Side-chain swaps in a nanobody directed at CheD

The site on CheD, a probable chemoreceptor glutamine deamidase from an unclassified Desulfobacula, posed a problem of mixed chemistry. It consisted mostly of loops, in which aromatic and aliphatic side chains lay among charged groups and exposed backbone. A binder had to cover the greasy patches without leaving buried polar atoms unpaired.

Target sequence: MTQDTRPVVQDYFLRPGFIYLPERPTTISTVLGSSVAVSLYDRSLKTGGMSHFLFPHVKGRDKATSFYGNVAVLTLIRMMTGNGSKASNLEAQVFGGAFNTEVSKRDIGRDNLRTARHILLNQKIKIVSEDVGGELGRKIVFNTSTYEIGILKVGRLRESDWYPYSNDR

Starting nanobody sequence: QVQLVESGGGLVQAGGSLRLSCAASGFTILDSVVYWYRQAPGKEREWVAAIAPDVGATEYADSVKGRFTISRDNAKNTVYLQMNSLKPEDTAVYYCYVDGLFSYWGQGTQVTVSA

This is the structural model for those sequences.
Amino acid sequence: MTQDTRPVVQDYFLRPGFIYLPERPTTISTVLGSSVAVSLYDRSLKTGGMSHFLFPHVKGRDKATSFYGNVAVLTLIRMMTGNGSKASNLEAQVFGGAFNTEVSKRDIGRDNLRTARHILLNQKIKIVSEDVGGELGRKIVFNTSTYEIGILKVGRLRESDWYPYSNDR
Amino acid sequence: QVQLVESGGGLVQAGGSLRLSCAASGFTILDSVVYWYRQAPGKEREWVAAIAPDVGATEYADSVKGRFTISRDNAKNTVYLQMNSLKPEDTAVYYCYVDGLFSYWGQGTQVTVSA
Repeated sequence: MTQDTRPVVQDYFLRPGFIYLPERPTTISTVLGSSVAVSLYDRSLKTGGMSHFLFPHVKGRDKATSFYGNVAVLTLIRMMTGNGSKASNLEAQVFGGAFNTEVSKRDIGRDNLRTARHILLNQKIKIVSEDVGGELGRKIVFNTSTYEIGILKVGRLRESDWYPYSNDR
Repeated sequence: QVQLVESGGGLVQAGGSLRLSCAASGFTILDSVVYWYRQAPGKEREWVAAIAPDVGATEYADSVKGRFTISRDNAKNTVYLQMNSLKPEDTAVYYCYVDGLFSYWGQGTQVTVSA
């Protein structure tokens, strides 16, 4: 028996290095520092998914995992087009890529952002919004049926009262 | 409190080895990306190695590939950097860094490689 009418409030936490394209309406959440998440959605098919990657890109197949932007973003695109989406109907949102300019001028966050943008541009997928860069970490929530995004940014490195996974006092 | 404490630095002759530790308290590193950075005198802090959460991938800067290995022991809530075949240009303060909703830096541990 197949059930695809579950409530829109189904929740999924997208861990770094994962790609998720749900079969039913889902609220996908994730936490970003210098990593980047890309959401894709197709308004005509009412489908959407998200990828979360840590490193900009990889050469060669033996290291090709979804921890890398070129794998993670292209794989999400291919999953959606394999399910019937046309690239011209896909809309993207890009999040993350935080970087502390006082620490280093070379940063992986900026490189991650560049990778995501480059891939989406080359695939002719419109980026309809971004919340990227800066020094703040982000928790994002993406609803795959309404395409709505919630964003929480934190102001300081030491918000000591809670850390989203193993918070204690 | 959230803390990262590096240890294991010191003085070593070229060709030698050191193992750095980064112990986390106040949170678990199981779901965190952990990086090692280093800063040599007069230079910018540079990324050295990273380990993804859980059973995730590792990555290294080109200058240390094949010589350095990052690993974690989740039971001890600790990340390690094994540094082999050390060179004088590896001399730096080494920092561990956890990146996420909150970003945490350790205090750093000095590594000095003599010729």

All structures and effects on binding described here were computed predictions, not laboratory measurements. Residues were numbered sequentially along each chain, without an antibody scheme.

Each mutant was made from the best design so far, called the template. In the starting nanobody, CDR2 lay against target Phe55, Phe67 and Tyr68, while Tyr35 of CDR1 and Asp99 of CDR3 hydrogen-bonded to target Ser34. CDR3 also covered target Val31 and Val154, and the framework met the target loop around Val103.

The first mutant, Gly26Phe/Phe27Leu/Phe102Arg/Ser103Pro, was predicted to impair binding. In CDR3, Phe102 had rested against target Val154, Leu157 and Trp162, whereas arginine kept only Val154. The other three positions made no steady contact before or after. Hydrogen bonds from binder Tyr35 and Arg45 to target Ser34 and Ser104 also disappeared. A charge may have suited the greasy patch poorly, although proline could equally have distorted the loop.

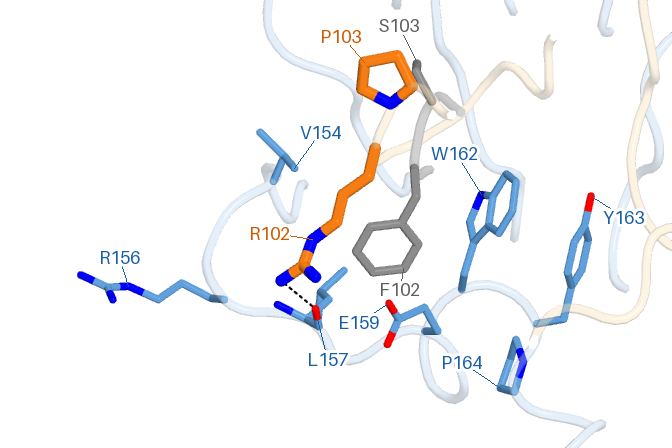
Phe102Arg/Ser103Pro near target Val154, Leu157 and Trp162, with old side chains gray, new ones orange and target residues blue. Dashes in these pictures mark polar contacts in a single prediction; the description keeps to bonds found in a majority of the models.

With Tyr35Val/Leu101Phe, predicted affinity decreased sharply. Tyr35 had bonded to target Ser34 and leaned on Ile108, while Leu101 in CDR3 had fitted against target Val31, Arg138 and Val154. The mutant could not be placed reliably on CheD. Valine lacked both the reach and the hydroxyl of tyrosine, a plausible cost that could not be separated from the added bulk at 101.

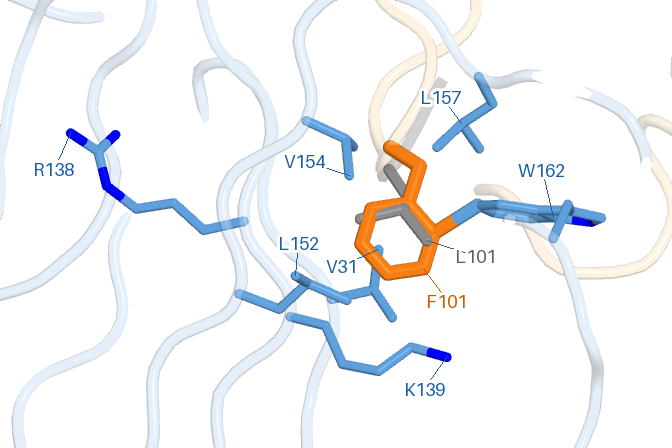
Leu101Phe beside target Val31, Arg138 and Val154.

Thr28Glu/Ala57Leu/Phe102Val/Tyr104Asn was predicted to be strongly deleterious, and yielded no dependable complex. Of the replaced residues, only Ala57 and Phe102 had made steady contacts, with target Phe67 and the Val154 patch respectively. Crowding in CDR2 or reduced hydrophobic cover in CDR3 might have contributed.

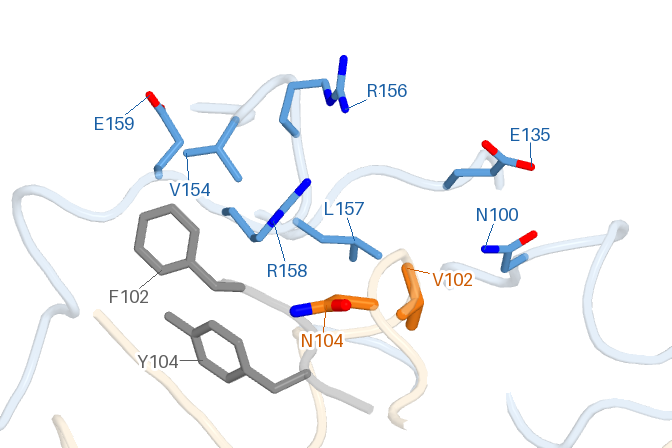
Phe102Val/Tyr104Asn laid onto the template pose, near target Val154, Arg156 and Leu157.

The CDR3 swaps Gly100Ala/Leu101His/Ser103Tyr/Tyr104Leu made the modelled interaction weaker and left its geometry uncertain. Gly100 had skimmed target Val31, Leu32, Gly33 and Gly137, where there may have been little room for a methyl group. Histidine also brought polarity to the hydrophobic seat of Leu101. Binder Ser103 and Tyr104 had no stable contacts to lose.

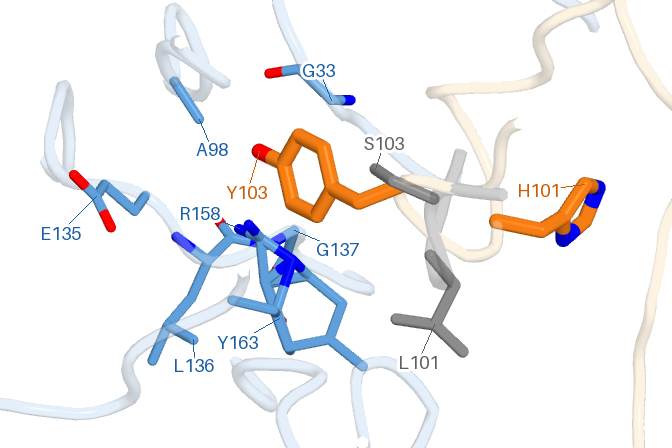
Leu101His/Ser103Tyr with target Gly33, Ala98, Glu135 and Gly137.

Ser103Trp was predicted to boost binding and was carried into the template. This CDR3 serine had no steady partner, but tryptophan reached target Ala98, Asn100, Glu135 and Arg156 and hydrogen-bonded to the Glu135 backbone. The indole probably helped by combining a broad packing face with a hydrogen-bond donor. The nanobody also shifted, bringing its Tyr97 against target Val103 and giving its Arg45 a bond to the backbone of target Glu102, so the benefit need not have been purely local.

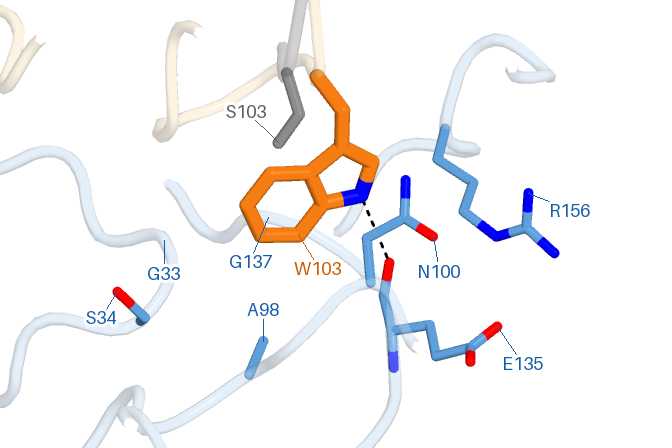
Ser103Trp among target Ala98, Asn100, Glu135 and Arg156.

On this template, Asp54Glu/Tyr97Asn greatly decreased predicted affinity. Asp54 in CDR2 had formed a salt bridge with target Arg15, and Tyr97 in CDR3 had covered target Val103. No trustworthy arrangement emerged for the mutant. Since glutamate preserved the charge, loss of the aromatic ring was a reasonable suspect, but neither swap was tested alone.

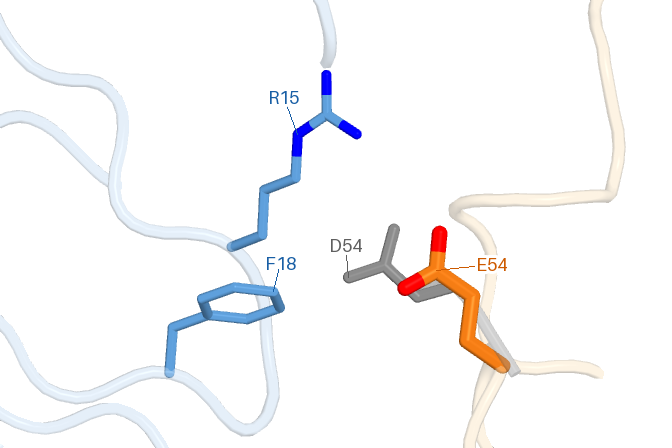
Asp54Glu near target Arg15 and Phe18.

The single swap Asp99Ser was predicted to diminish binding severely. Aspartate had nestled against target Gly33 and Ser34, hydrogen-bonding to both the backbone and the side chain of Ser34. With serine, the nanobody had no well-defined placement. A short, neutral hydroxyl presumably could not replace a carboxylate able to accept bonds from both donors.

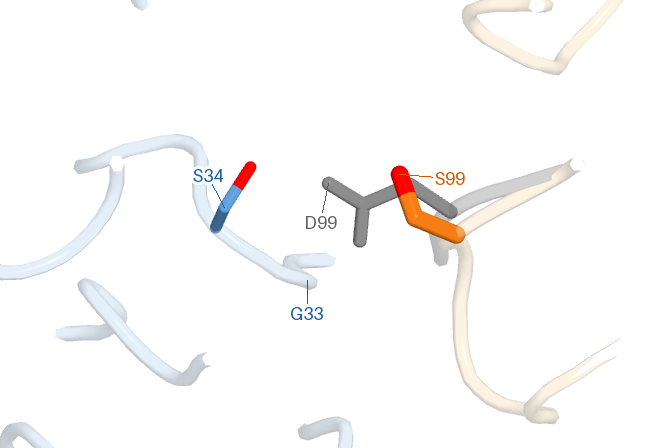
Asp99Ser superimposed on the template pose beside target Gly33 and Ser34.

The modelled interaction became much weaker with Val33Trp. This CDR1 valine had sat against target Leu54, and its replacement left no credible binding geometry. The rigid indole was probably too large for the space.

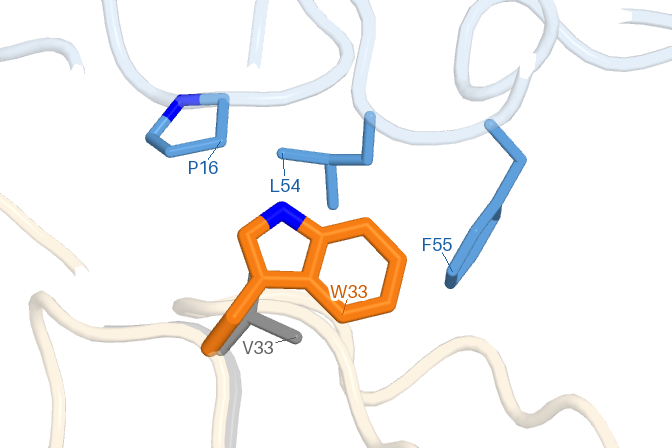
Val33Trp laid onto the template pose, with target Pro16, Leu54 and Phe55.

Val33Phe/Ala52Gly/Gly100Ser/Phe102Pro was predicted to impair binding heavily, and its contacts could not be assigned. Val33 and Ala52 had engaged target Leu54 and Phe67, respectively. Gly100 had only grazed the target, as had Phe102, by then beside target Gly155. An aromatic ring at 33 may again have been too bulky, although altered backbone flexibility in CDR2 and CDR3 offered other explanations.

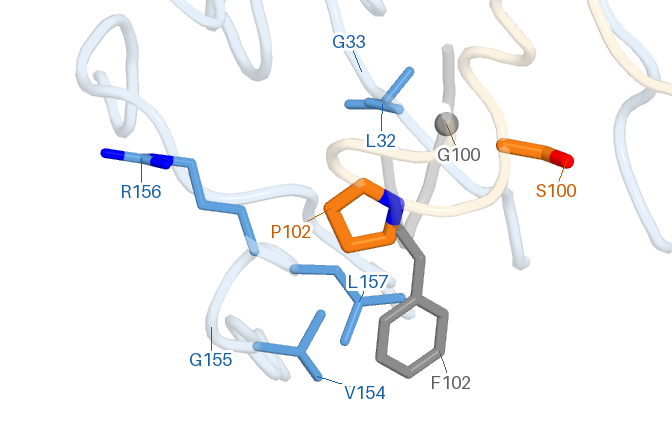
Gly100Ser/Phe102Pro laid onto the template pose, near target Leu32, Gly33 and Gly155.

Predicted affinity also fell steeply for Val33Ala/Asp99Leu, which found no settled orientation. Alanine offered less surface to target Leu54, and the leucine side chain could not hydrogen-bond to target Ser34. In light of Asp99Ser, losing the carboxylate may have been enough.

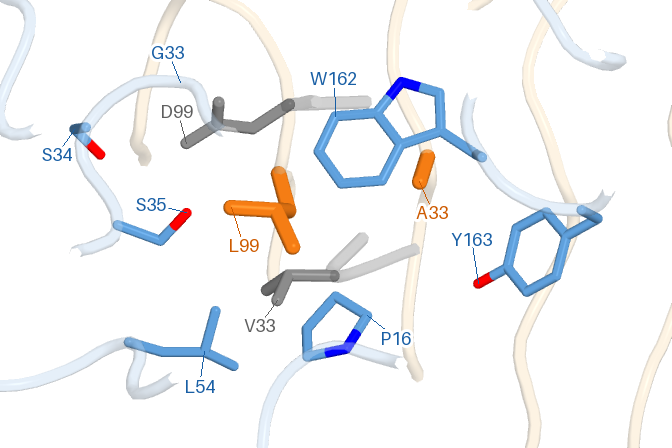
Val33Ala/Asp99Leu with target Gly33, Ser34 and Leu54.

In CDR2, Ala52Tyr/Gly56Ala was predicted to be highly deleterious. Ala52 had lain against target Phe67, which Gly56 just brushed. The mutant complex was too uncertain to interpret, but enlarging two small residues so near that ring could have prevented a close approach.

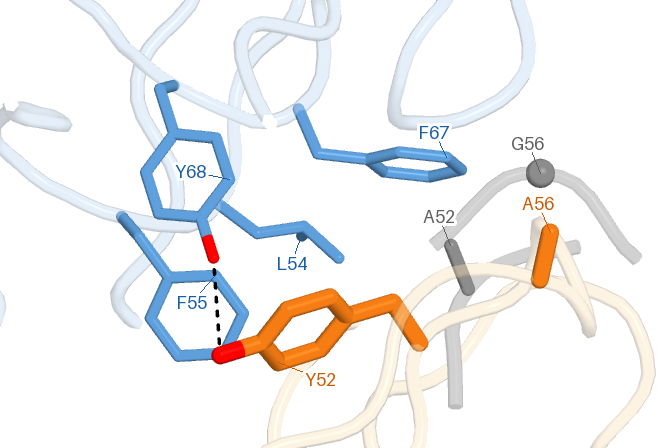
Ala52Tyr/Gly56Ala beside target Phe55, Phe67 and Tyr68.

Val33Leu/Ala57Pro increased predicted affinity, and both swaps joined the template. Leu33 kept the contact with target Leu54 and extended to Phe55. Where Ala57 had met only target Phe67, proline met Phe55, Phe67 and Tyr68. Modest aliphatic additions thus seemed to fill space around the aromatic cluster, although their separate shares were unknown. Elsewhere, binder Tyr35 regained target Ile108, while binder Glu59 lost a salt bridge to target Lys63 and binder Leu101 parted from target Lys139.

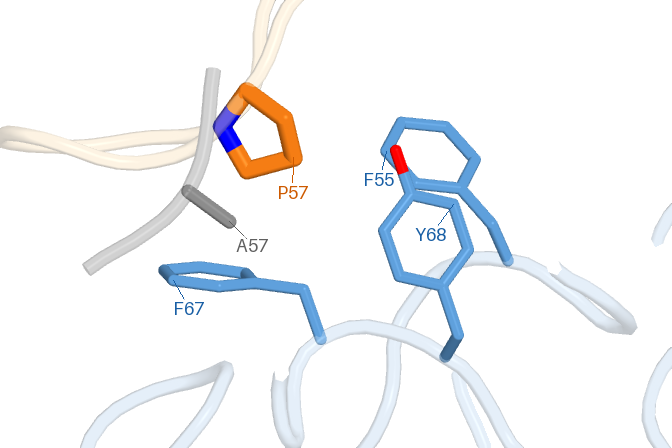
Ala57Pro with target Phe55, Phe67 and Tyr68.

Asp31Arg/Ala52Asp left the modelled interaction far weaker, without a reliable structure. Asp31 in CDR1 had touched target Tyr163, and Ala52 had been tucked against target Phe55 and Phe67. Burying a carboxylate against those rings would probably have been costly, and the charge reversal at 31 may have added to the penalty.

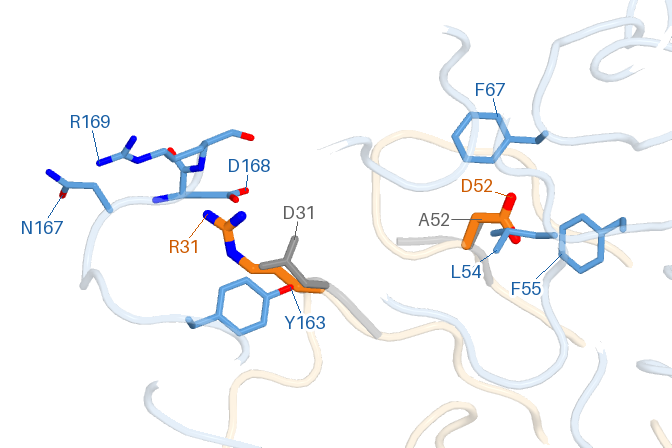
Asp31Arg/Ala52Asp superimposed on the template pose, near target Phe55, Phe67 and Tyr163.

Glu59Lys/Leu101Trp was predicted to diminish binding. In CDR2, lysine stayed against target Phe55 but lost the packing and hydrogen bond that glutamate had made with target Tyr68. Tryptophan retained leucine's partners, target Val31 and Val154, and added Gly137, Arg138, Lys139 and Leu152. The nanobody moved, however, and its Tyr35 left target Ile108. The wider contact at 101 apparently did not compensate for these losses, and may itself have displaced the binder.

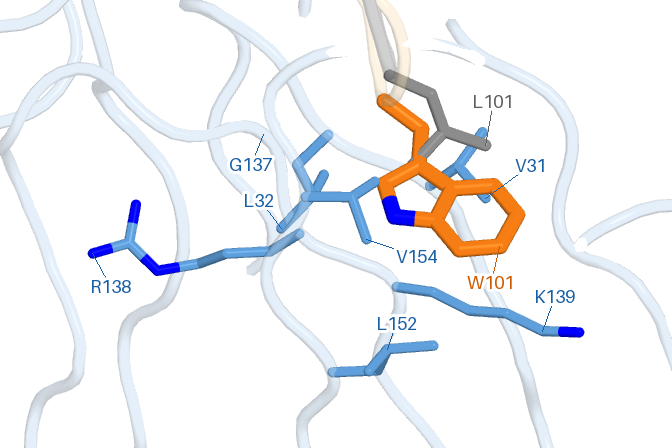
Leu101Trp among target Val31, Arg138, Lys139, Leu152 and Val154.

Phe27Leu/Leu30Ser/Asp54Ser/Trp103Gly was predicted to improve binding and became the template. The two CDR1 positions had no steady contact in either form. Ser54 gave up the salt bridge and only grazed target Arg15, while Gly103 gave up packing against target Gly33, Ala98 and Asn100 and lightly touched Arg156 and Leu157. These local losses did not explain the gain.

The nanobody had also repositioned. Its framework Arg45 gained a salt bridge to target Glu102 and a main-chain hydrogen bond with target Ser104. Binder Glu44 traded its packing and salt bridge with target Lys105 for contact with target Ser104, which binder Tyr37 released. The new framework fit may have outweighed the losses, but no single swap could be credited.

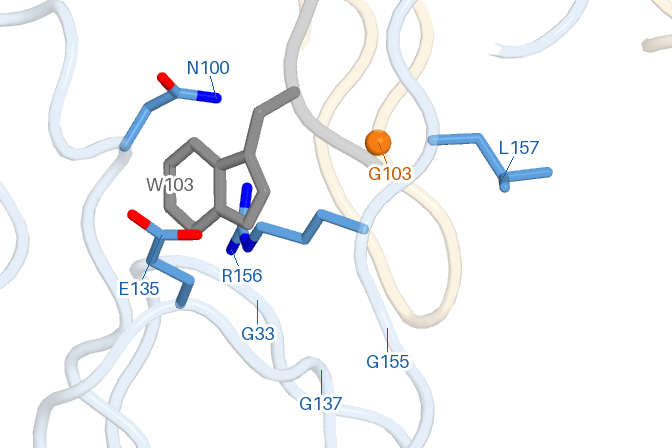
Trp103Gly near target Gly33, Asn100, Arg156 and Leu157.

Predicted affinity decreased with Tyr35Met/Leu101His. Methionine lost tyrosine's hydrogen bond and made only glancing contact with target Ser34 and Ile108. Histidine left target Val31, Arg138 and Val154 to lie against Arg156 and bond to the Leu157 backbone. Binder Tyr37 and Arg45 picked up contacts with target Asp107 and Val103, but the salt bridge to target Glu102 broke. The new interactions seemed a poor exchange for those of tyrosine and leucine.

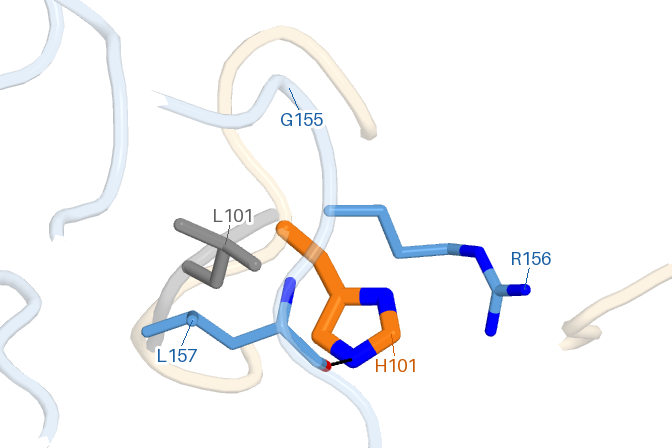
Leu101His beside target Gly155, Arg156 and Leu157, with the old binder laid onto the new pose.

Asp99Gly/Gly100Leu was predicted to impair binding severely and produced no convincing complex. It removed the carboxylate that had held target Ser34 and put a branched side chain where glycine had skimmed target Val31, Leu32, Gly33 and Gly137. Lost hydrogen bonds and crowding were both plausible causes.

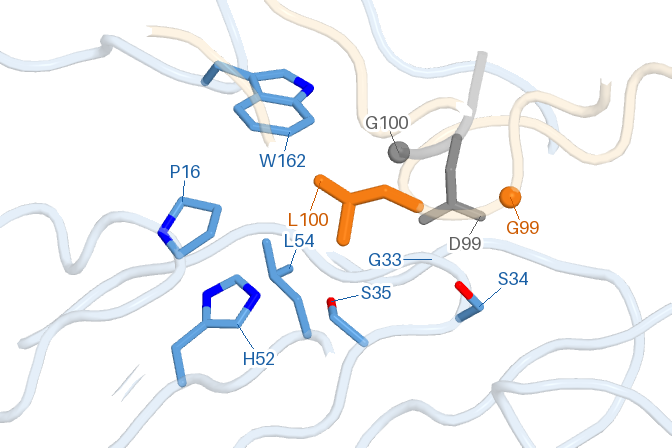
Asp99Gly/Gly100Leu with target Gly33, Ser34 and Ser35.

The best design overall carried Phe27Leu/Leu30Ser/Val33Leu/Asp54Ser/Ala57Pro/Ser103Gly relative to the start. Its predicted binding was far stronger, and its interface was modelled with confidence.

Final nanobody sequence: QVQLVESGGGLVQAGGSLRLSCAASGLTISDSLVYWYRQAPGKEREWVAAIAPSVGPTEYADSVKGRFTISRDNAKNTVYLQMNSLKPEDTAVYYCYVDGLFGYWGQGTQVTVSA

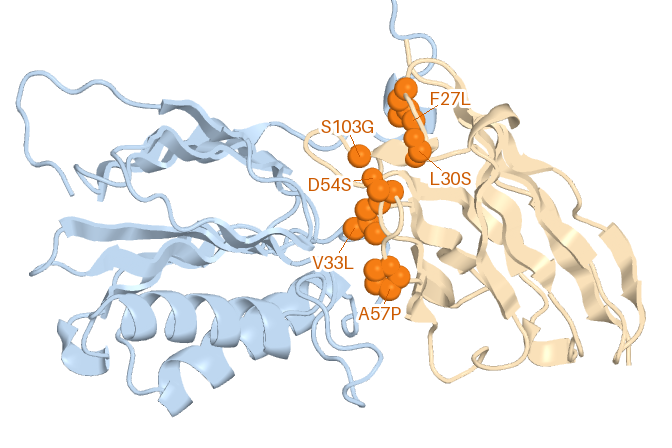
The whole final complex, with the target pale blue, the binder pale orange and side chains that differ from the start as orange spheres.

Taken together, the predictions favored a polar anchor flanked by closely fitted hydrophobic contacts. The anchor was binder Asp99, the position best supported by a single swap, which shared target Ser34 with binder Tyr35. Against target Leu54, Phe55, Phe67 and Tyr68, the preferred binder offered leucine at 33, alanines at 50 and 52, prolines at 53 and 57, and a hydrogen-bonding glutamate at 59. Nonpolar Leu101 and Phe102 of the binder covered the patch around target Val154, while framework Tyr37, Glu44, Arg45 and Trp47 held the target stretch from Glu102 to Ile108. Binder position 103 had no single requirement, since both tryptophan and glycine appeared in mutants with increased predicted affinity.

The predictions most clearly disfavored replacing binder Asp99 or placing tryptophan at 33. Combined swaps argued more tentatively against removing the tyrosines at 35 and 97, enlarging Gly100, putting bulk or charge at 52, reversing the charge at 59, or replacing Leu101 or Phe102.